Reading a minibinder's interface on a lipoyl-binding domain-containing protein

The surface covered by the binder was a broad sheet of strands, rich in aliphatic and aromatic side chains and edged with polar ones, together with a neighbouring helix. It belonged to a lipoyl-binding domain-containing protein from the bacterial candidate phyla. The 70-residue binder laid its first helix across the sheet, and both of its helices met the target's helix. All structures and changes in binding described here were computed, not measured.

Target sequence: MAYIISVDDKKFKVEIDKVDKGYSVRLDNKDFTVEVVDNKGSVLDLIIDNKNYTIFLEDNRVYVGGEEYNIEIIDEKVEGLLKAAKGISDKKQVVLKAPMPGLVVEVEVNQGDKVKSGQGLLIVEAMKMQNEMKAPREGTVKQILVKKGQTVNSGDTLLIIE

Starting binder: NNPDPVYLAIFATVVRVEQHKDEFRDLTDEMESRFAAAAERGDDDEMIEIADEFEERLARLQRAMFRRPR

A model of the two together, with the target as the first chain:
């Protein structure tokens, strides 16, 4: 069975096979034999290549020689599915851009607010006219990239709806 | 030679993951099945919701694996 294991944000593909006294582990194109001597509570005693190691584990953390390592585990298939879902989420985002240079006079919403199609989001003054920028569809305000009093140029991102 | 401490952390993780492999497999099989069904319906919102739900459930399972063997 194959896993993606992240240690302090560095990812390793790990292939595991059960053997008589433990596991055969393929990591970085090398094979290791991991024998389990004792596995109780937060303490794990292993034999790896004929040497004994005592390793402590708690709450996504592994302690080796007093050094703490943060662990994240994911099945390789699930990682692919999560990435596909993120790709879908990113494509559904609506990026509201300034159509021309202007001054942000008012920001009418906050991050996390739910909005409806046509709902006012912010007011931009351009060419001596105040223009209310409206939501092109319903959604949730993901990010606001401008604030009251800020000048913007044509094409500047004002706000993202997802 | 002593293995890199990072490798030792991975080996310890392997032992705990393999002790909970049935729970891990059941959760990932459920996600795969529900995601495929949502994809067949073309329901993008459902696929996003499934992914969010399963990220949270996987995180909880991982924390449980590192406390006490069951």
């Amino acid at each position: 069975m194959a896993y993606i294991i992240s240690v302090d944000d560095k990812k390793f593909k790990v292939e595991i096979d059960k053997v008589d006294k433990g596991y055969s582990v393929r990591l970085d194109n090398k094979d290791f034999t991991v024998e389990v001597v004792d596995n109780k509570g937060s303490v794990l005693d292993l034999i790896i290549d004929n040497k004994n190691y005592t390793i402590f584990l708690e709450d996504n953390r592994v302690y080796v020689g007093g050094e703490e390592y943060n662990i994240e585990i994911i099945d390789e298939k699930v990682e692919g599915l999560l990435k596909a879902a993120k790709g879908i989420s990113d494509k559904k985002q609506v990026v509201l851009k300034a159509p021309m240079p202007g001054l942000v006079v008012e920001v009418e919403v906050n991050q996390g607010d739910k909005v409806k199609s046509g709902q006012g989001l912010l007011i931009v003054e351009a060419m001596k006219m105040q223009n209310e920028m409206k939501a092109p569809r319903e959604g949730t305000v993901k990010q606001i990239l401008v604030k009251k009093g800020q000048t913007v140029n044509s094409g500047d991102t004002l706000l993202i709806i997802e | 030679n002593n293995p890199d401490p990072v490798y030792l952390a991975i080996f310890a993780t392997v032992v705990r993951v393999e002790q909970h492999k049935d729970e891990f497999r059941d959760l990932t099989d459920e996600m795969e099945s529900r995601f495929a069904a949502a994809a067949e319906r073309g329901d993008d919102d459902e696929m996003i919701e499934i992914a969010d739900e399963f990220e949270e459930r996987l995180a909880r399972l991982q924390r449980a694996m590192f406390r006490r063997p069951r």

1. With binder Tyr7 to Val, Phe24 to Val, Ala51 to Trp and Gln62 to Met, predicted affinity fell far below that of the starting design. Tyr7 had rested on target Leu27, Asp28 and Phe32 and hydrogen-bonded to Asp28, whereas valine reached only Leu27. Val24 lost steady contact with the target, and Met62 could not make glutamine's hydrogen bonds to the backbone of target Ile71 and Ile73. Trp51 added packing on the target helix, but the combined losses probably outweighed it.

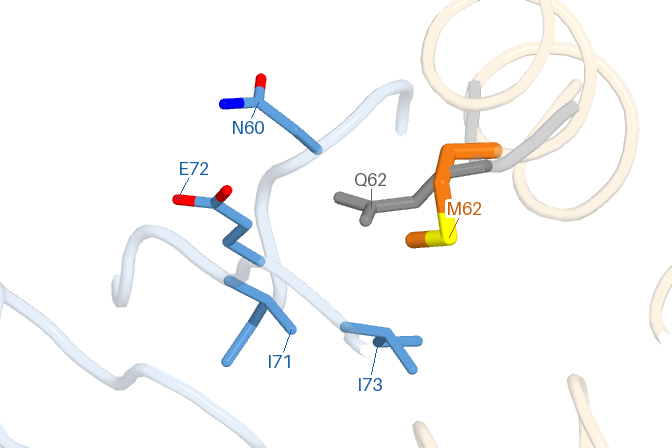
Binder Gln62 to Met beside target Asn60, Ile71, Glu72 and Ile73, with the old side chain in gray, the new one in orange and target residues in blue. The close-ups each come from a single predicted structure, whose polar contacts are dashed; the text goes by what most predictions agree on, which may be fewer bonds.

2. For binder Pro3 to Val, Arg16 to Lys, Asp44 to Glu and Arg70 to Gln, the prediction was better binding. Val3 kept the contact with target Tyr53, and Lys16 preserved the hydrogen bonds to target Asn39 and the Gly41 backbone. The longer Glu44 formed a salt bridge with target Lys92. Gln70 settled against target Asn39 with a backbone-to-backbone hydrogen bond, where arginine had found no lasting partner. These added polar contacts may explain the gain, though no mutation was tested alone. All four were carried forward as the best design so far.

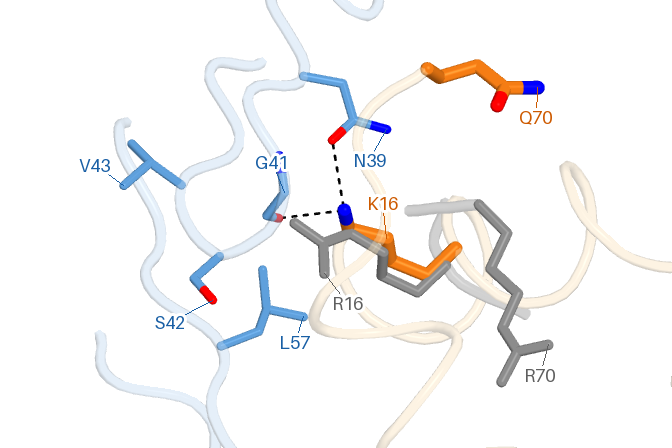
Binder Arg16 to Lys and Arg70 to Gln, with target Asn39, Gly41, Ser42, Val43 and Leu57.

3. The binder with Pro5 to Gly, Phe11 to Leu, Phe24 to Met and Glu32 to Ile was predicted to roughly match the best design so far, and was not kept. Leu11 still lay against target Val25, Phe32 and Ile48, though it no longer reached Leu27 or Val34. Gly5 and Met24 only grazed the target, while Ile32 added target Val78 to its contact with Leu81. Either the lost packing mattered little or gains such as this one offset it.

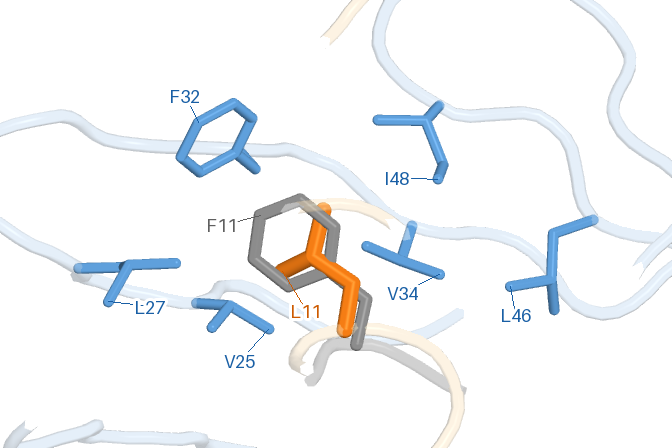
Binder Phe11 to Leu among target Val25, Leu27, Phe32, Val34, Leu46 and Ile48.

4. Changing binder Tyr7 to Met, Leu8 to Phe, Ala51 to Gly and Phe66 to Ile lowered predicted affinity sharply relative to the best design so far. Met7 stayed on target Leu27 and Phe32 but lacked the hydroxyl that had bonded to Asp28. Ile66 retained only target Leu57, where the phenylalanine ring had also covered Asp59 and Val62. Phe8 gained target Ile48, and Gly51 remained marginal to the interface, although glycine can weaken a helix. The cost could not be assigned to one mutation.

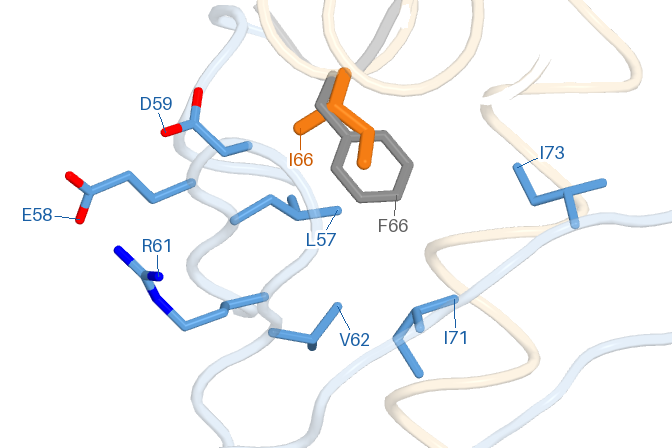
Binder Phe66 to Ile near target Leu57, Asp59, Val62, Ile71 and Ile73.

5. For binder Phe11 to Lys, Ala12 to Leu, Asp45 to Asn and Arg63 to Tyr, the predicted result was much worse binding. Lys11 brought a charge into a hydrophobic patch and touched only target Phe32 and Ile48. Burying a charge is usually costly, which made it a plausible culprit, given that leucine had been tolerated there. However, Asn45 also traded a salt bridge with target Lys92 for a hydrogen bond, and Tyr63 drew away from target Asp59. Leu12 gained target Leu46 without rescuing the set.

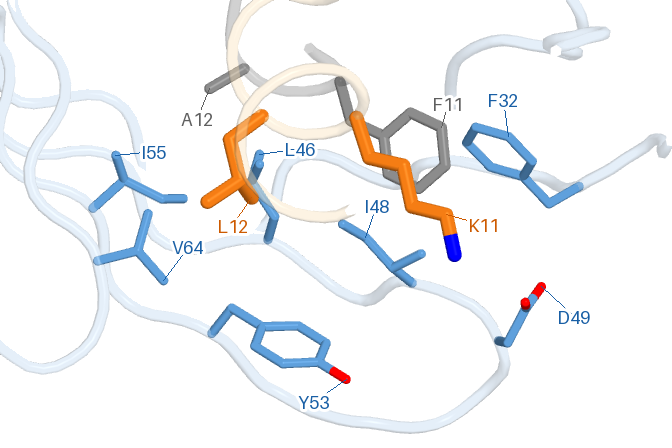
Binder Phe11 to Lys and Ala12 to Leu, with target Phe32, Leu46, Ile48, Tyr53, Ile55 and Val64.

6. The binder with Lys21 to Glu, Phe24 to Leu, Met31 to Val and Pro69 to Gln was expected to bind about as well as the best design so far, which stayed in place. Reversing the charge at position 21 made a salt bridge with target Lys18 and a contact with Met1. Meanwhile Leu24 kept only target Tyr3, Val31 lost its hold on the target helix, and Gln69 merely brushed target Gly41. Phe24 had now been replaced twice without a clear net cost, suggesting that its ring was not essential.

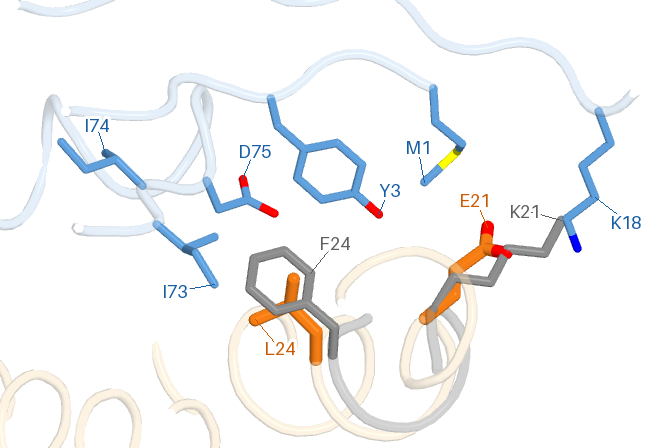
Binder Phe24 to Leu and Lys21 to Glu, with target Met1, Tyr3, Lys18, Ile73 and Asp75.

7. With binder Asn2 to Ala, predicted affinity stayed about level with the best design so far, and the mutation was not adopted. Asparagine had hydrogen-bonded to target Lys51, while alanine hardly reached Lys51 or Tyr53. A hydrogen bond from a terminal loop competes with water, which may be why this one appeared to be worth little.

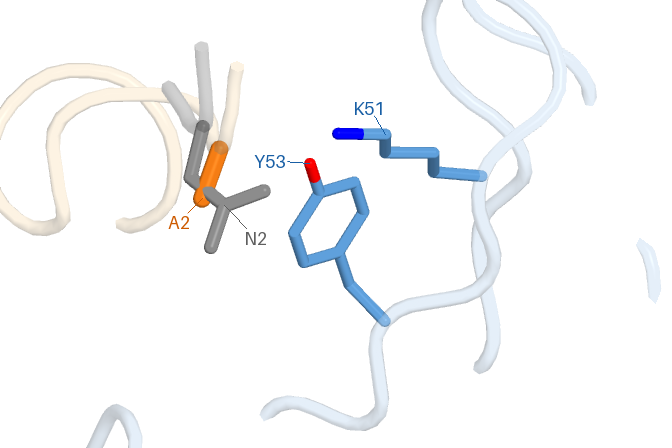
Binder Asn2 to Ala beside target Lys51 and Tyr53.

8. For binder Lys16 to Tyr, Val17 to Met, Asp45 to Glu and Arg63 to Tyr, the prediction was worse binding. Tyr16 kept lysine's hydrogen bonds and pressed on target Asn39 and Gly41, but binder Gln70 lost its contact with Asn39, perhaps crowded out by the ring. Glu45 kept the negative charge yet lost the salt bridge to target Lys92. Met17 touched the same residues as valine, and Tyr63 hydrogen-bonded to target Asp59. The lost polar contacts offered a possible explanation.

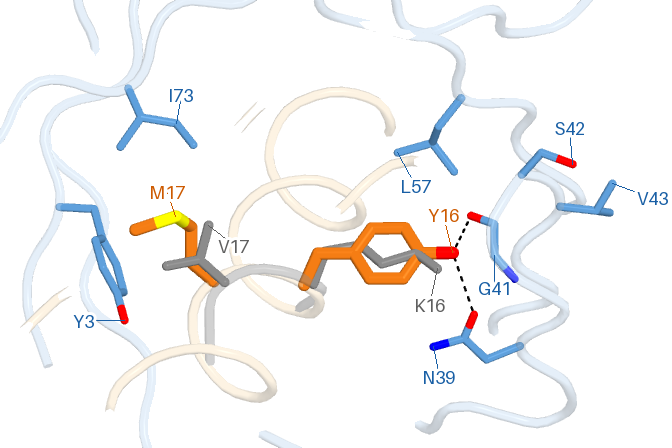
Binder Lys16 to Tyr and Val17 to Met, with target Tyr3, Asn39, Gly41, Leu57 and Ile73.

9. The binder with Gln62 to Arg was predicted to underperform the best design so far. Arginine lay against target Asn60 and Ile73 but lost the hydrogen bonds to the backbone of Ile71 and Ile73, and some contacts elsewhere slipped too. Glutamine's amide can both donate and accept hydrogen bonds, which probably suited this exposed stretch of strand. Because the mutation stood alone, it also suggested that Met62 had contributed to the loss in trial 1.

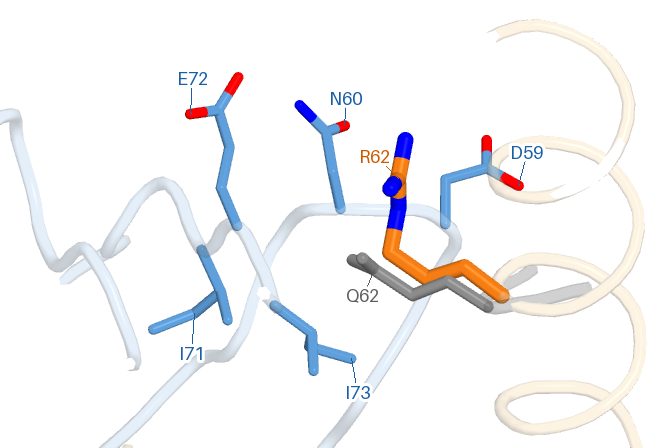
Binder Gln62 to Arg near target Asp59, Asn60, Ile71, Glu72 and Ile73.

10. With binder Glu18 to Tyr, predicted affinity rose above that of the best design so far. Glutamate had hydrogen-bonded to target Tyr3 and touched Ile16 and Tyr23. Tyrosine gave up that bond but spread over target Met1, Ile16, Asp17, Lys18 and Tyr23. A broad ring with a polar tip seemed to suit this partly hydrophobic edge of the sheet. The mutation was carried forward, making this the best design so far.

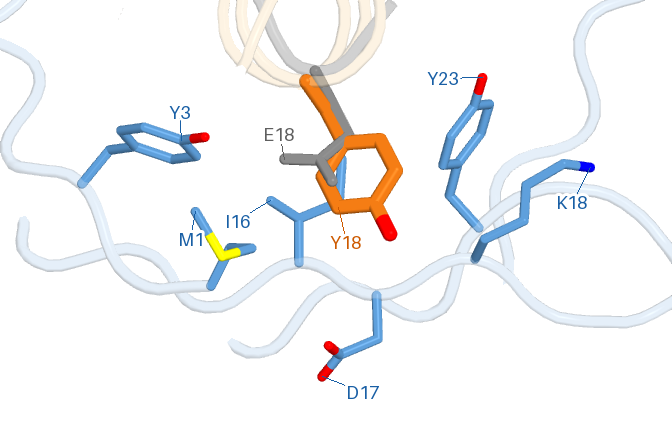
Binder Glu18 to Tyr among target Met1, Tyr3, Ile16, Asp17, Lys18 and Tyr23.

11. For binder Ile10 to Val, the prediction showed no real difference, and isoleucine was retained. Valine, shorter by a carbon, lost target Val7 but still sat among Ile5, Phe12, Val14 and Leu27. This pocket apparently accepted either branched hydrophobic side chain.

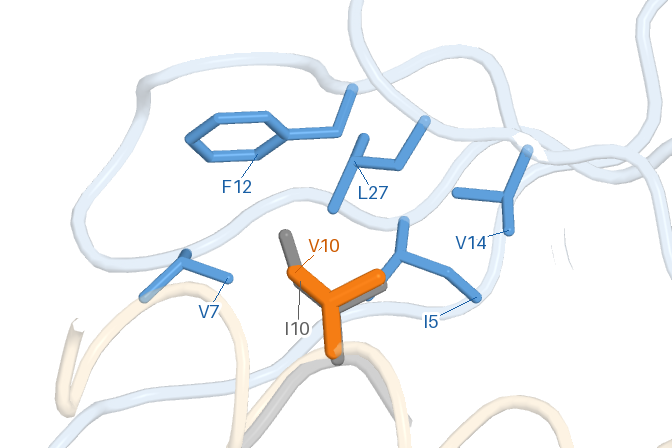
Binder Ile10 to Val among target Ile5, Val7, Phe12, Val14 and Leu27.

12. The binder with Thr13 to Leu fell short of the best design so far in predicted binding. Leucine kept threonine's contacts with target Ile5, Ile71 and Ile73 and added Glu72, so its own contacts did not explain the decline. Binder Pro5 and Pro69 lost contacts with target Val64 and Gly41, hinting that the larger side chain had disturbed the binder's seating.

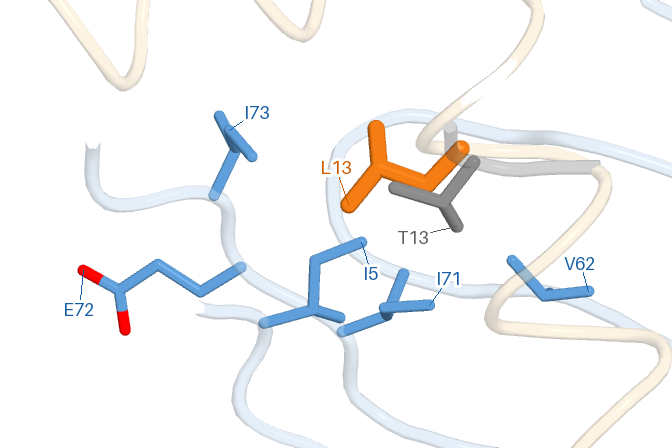
Binder Thr13 to Leu near target Ile5, Val62, Ile71, Glu72 and Ile73.

13. Changing binder Phe54 to Tyr reduced predicted affinity relative to the best design so far. Phenylalanine had made no consistent contact with the target, whereas tyrosine reached target Val78 and Leu82. At the same time, binder Met31 lost target Val78 and Leu81, and binder Phe24 lost Asp75. The added hydroxyl may have intruded on a hydrophobic junction and displaced existing packing.

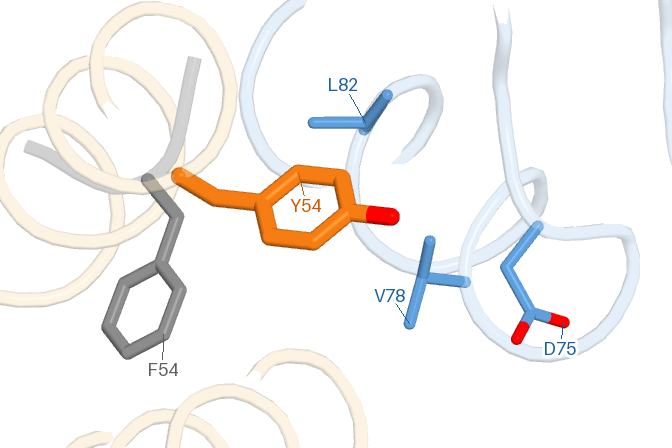
Binder Phe54 to Tyr beside target Asp75, Val78 and Leu82.

14. For binder Val3 to Tyr, Phe11 to Trp, Ala51 to Ile and Phe66 to Leu, the predicted result was far worse binding. Tyr3 added packing and a hydrogen bond to target Asp49 but lost valine's backbone bond to Tyr53. Trp11 touched the same residues as phenylalanine, Ile51 pressed into the target helix, and Leu66 lost target Val62. The new contacts gave little warning of so large a drop. Crowding by the bulkier side chains was possible, as was a cost from again removing the ring at position 66.

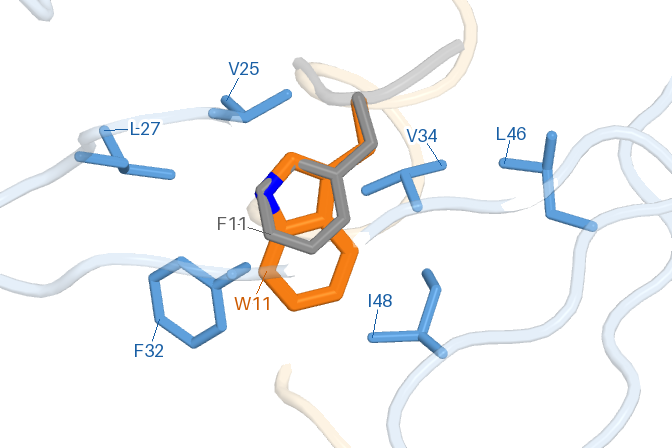
Binder Phe11 to Trp among target Val25, Leu27, Phe32, Val34, Leu46 and Ile48.

15. The binder with Tyr7 to Leu, Ala9 to Asn, Gln19 to Trp and Asp45 to Met was predicted to bind far more weakly than the best design so far. Leu7 reached only target Leu27, again forfeiting the bond to Asp28. Asn9 placed a polar amide against target Val62, Tyr69 and Ile71. Trp19 exchanged hydrogen bonds to target Tyr23 and Asn39 for packing on Val36, and Met45 abandoned the salt bridge to target Lys92. Any of these mismatches could have contributed.

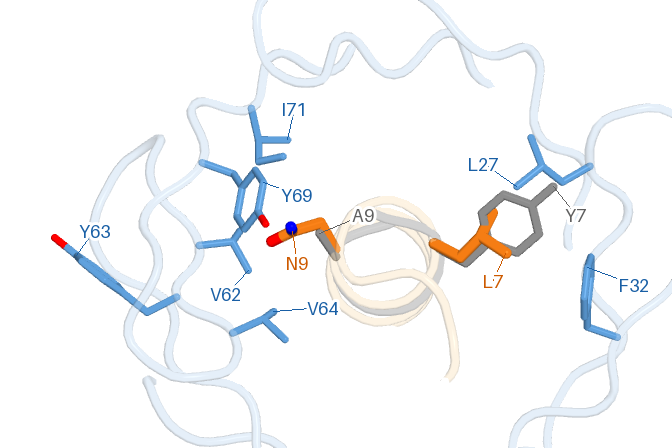
Binder Ala9 to Asn and Tyr7 to Leu, with target Leu27, Phe32, Val62, Val64, Tyr69 and Ile71.

16. With binder Leu8 to Lys, Ala51 to Leu, Ala59 to Ser and Gln62 to Glu, predicted affinity dropped steeply relative to the best design so far. Lys8 still lay on target Tyr53 and Val64 but brought a charge to that hydrophobic surface. Glu62 lost the bonds to the target backbone, perhaps because a carboxylate cannot donate as an amide does. Leu51 added packing on target Leu82 and Ala85, while Ser59 stayed away from the target. The two new charges were likely contributors, though neither was isolated.

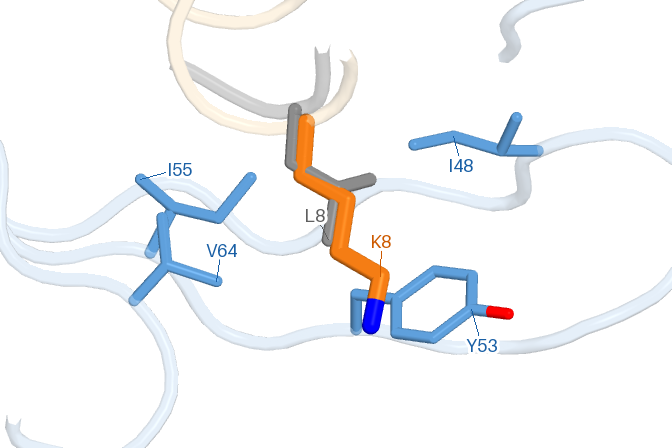
Binder Leu8 to Lys near target Ile48, Tyr53, Ile55 and Val64.

The best design overall came from trial 10. It carried Pro3 to Val, Arg16 to Lys, Glu18 to Tyr, Asp44 to Glu and Arg70 to Gln, and was predicted to bind better than the starting design, with a confidently modelled interface.

Final binder: NNVDPVYLAIFATVVKVYQHKDEFRDLTDEMESRFAAAAERGDEDEMIEIADEFEERLARLQRAMFRRPQ

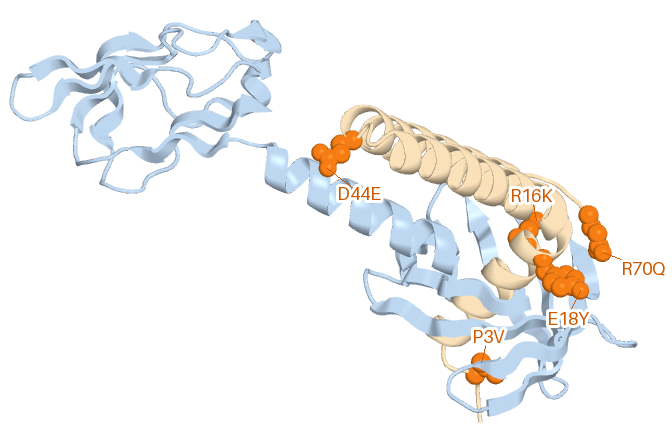
The whole final complex, with the target in pale blue, the binder in pale orange and the side chains that differ from the start as orange spheres.

The predictions favored a hydrophobic face on the binder's first helix to cover the target's sheet, with Leu8, a small Ala9, Ile or Val at position 10, and Phe or possibly Leu at position 11. Single mutations gave the clearest preferences: Tyr over Glu at binder position 18, Gln over Arg at position 62 beside the target backbone, Thr over Leu at position 13, and Phe over Tyr at position 54.

Combined mutations more tentatively favored binder Tyr7 for its ring and its bond to target Asp28, Phe66 over target Leu57 and Val62, and Ala51 facing the target helix. They also favored Glu44 and Asp45 beside target Lys92, and Lys16, Gln19 and Gln70 around target Asn39. Binder positions 2 and 24 appeared more forgiving. The predictions argued against charges on the hydrophobic sheet, against giving up the hydrogen bonds at positions 7 and 62, and against adding bulk merely to touch more of the target.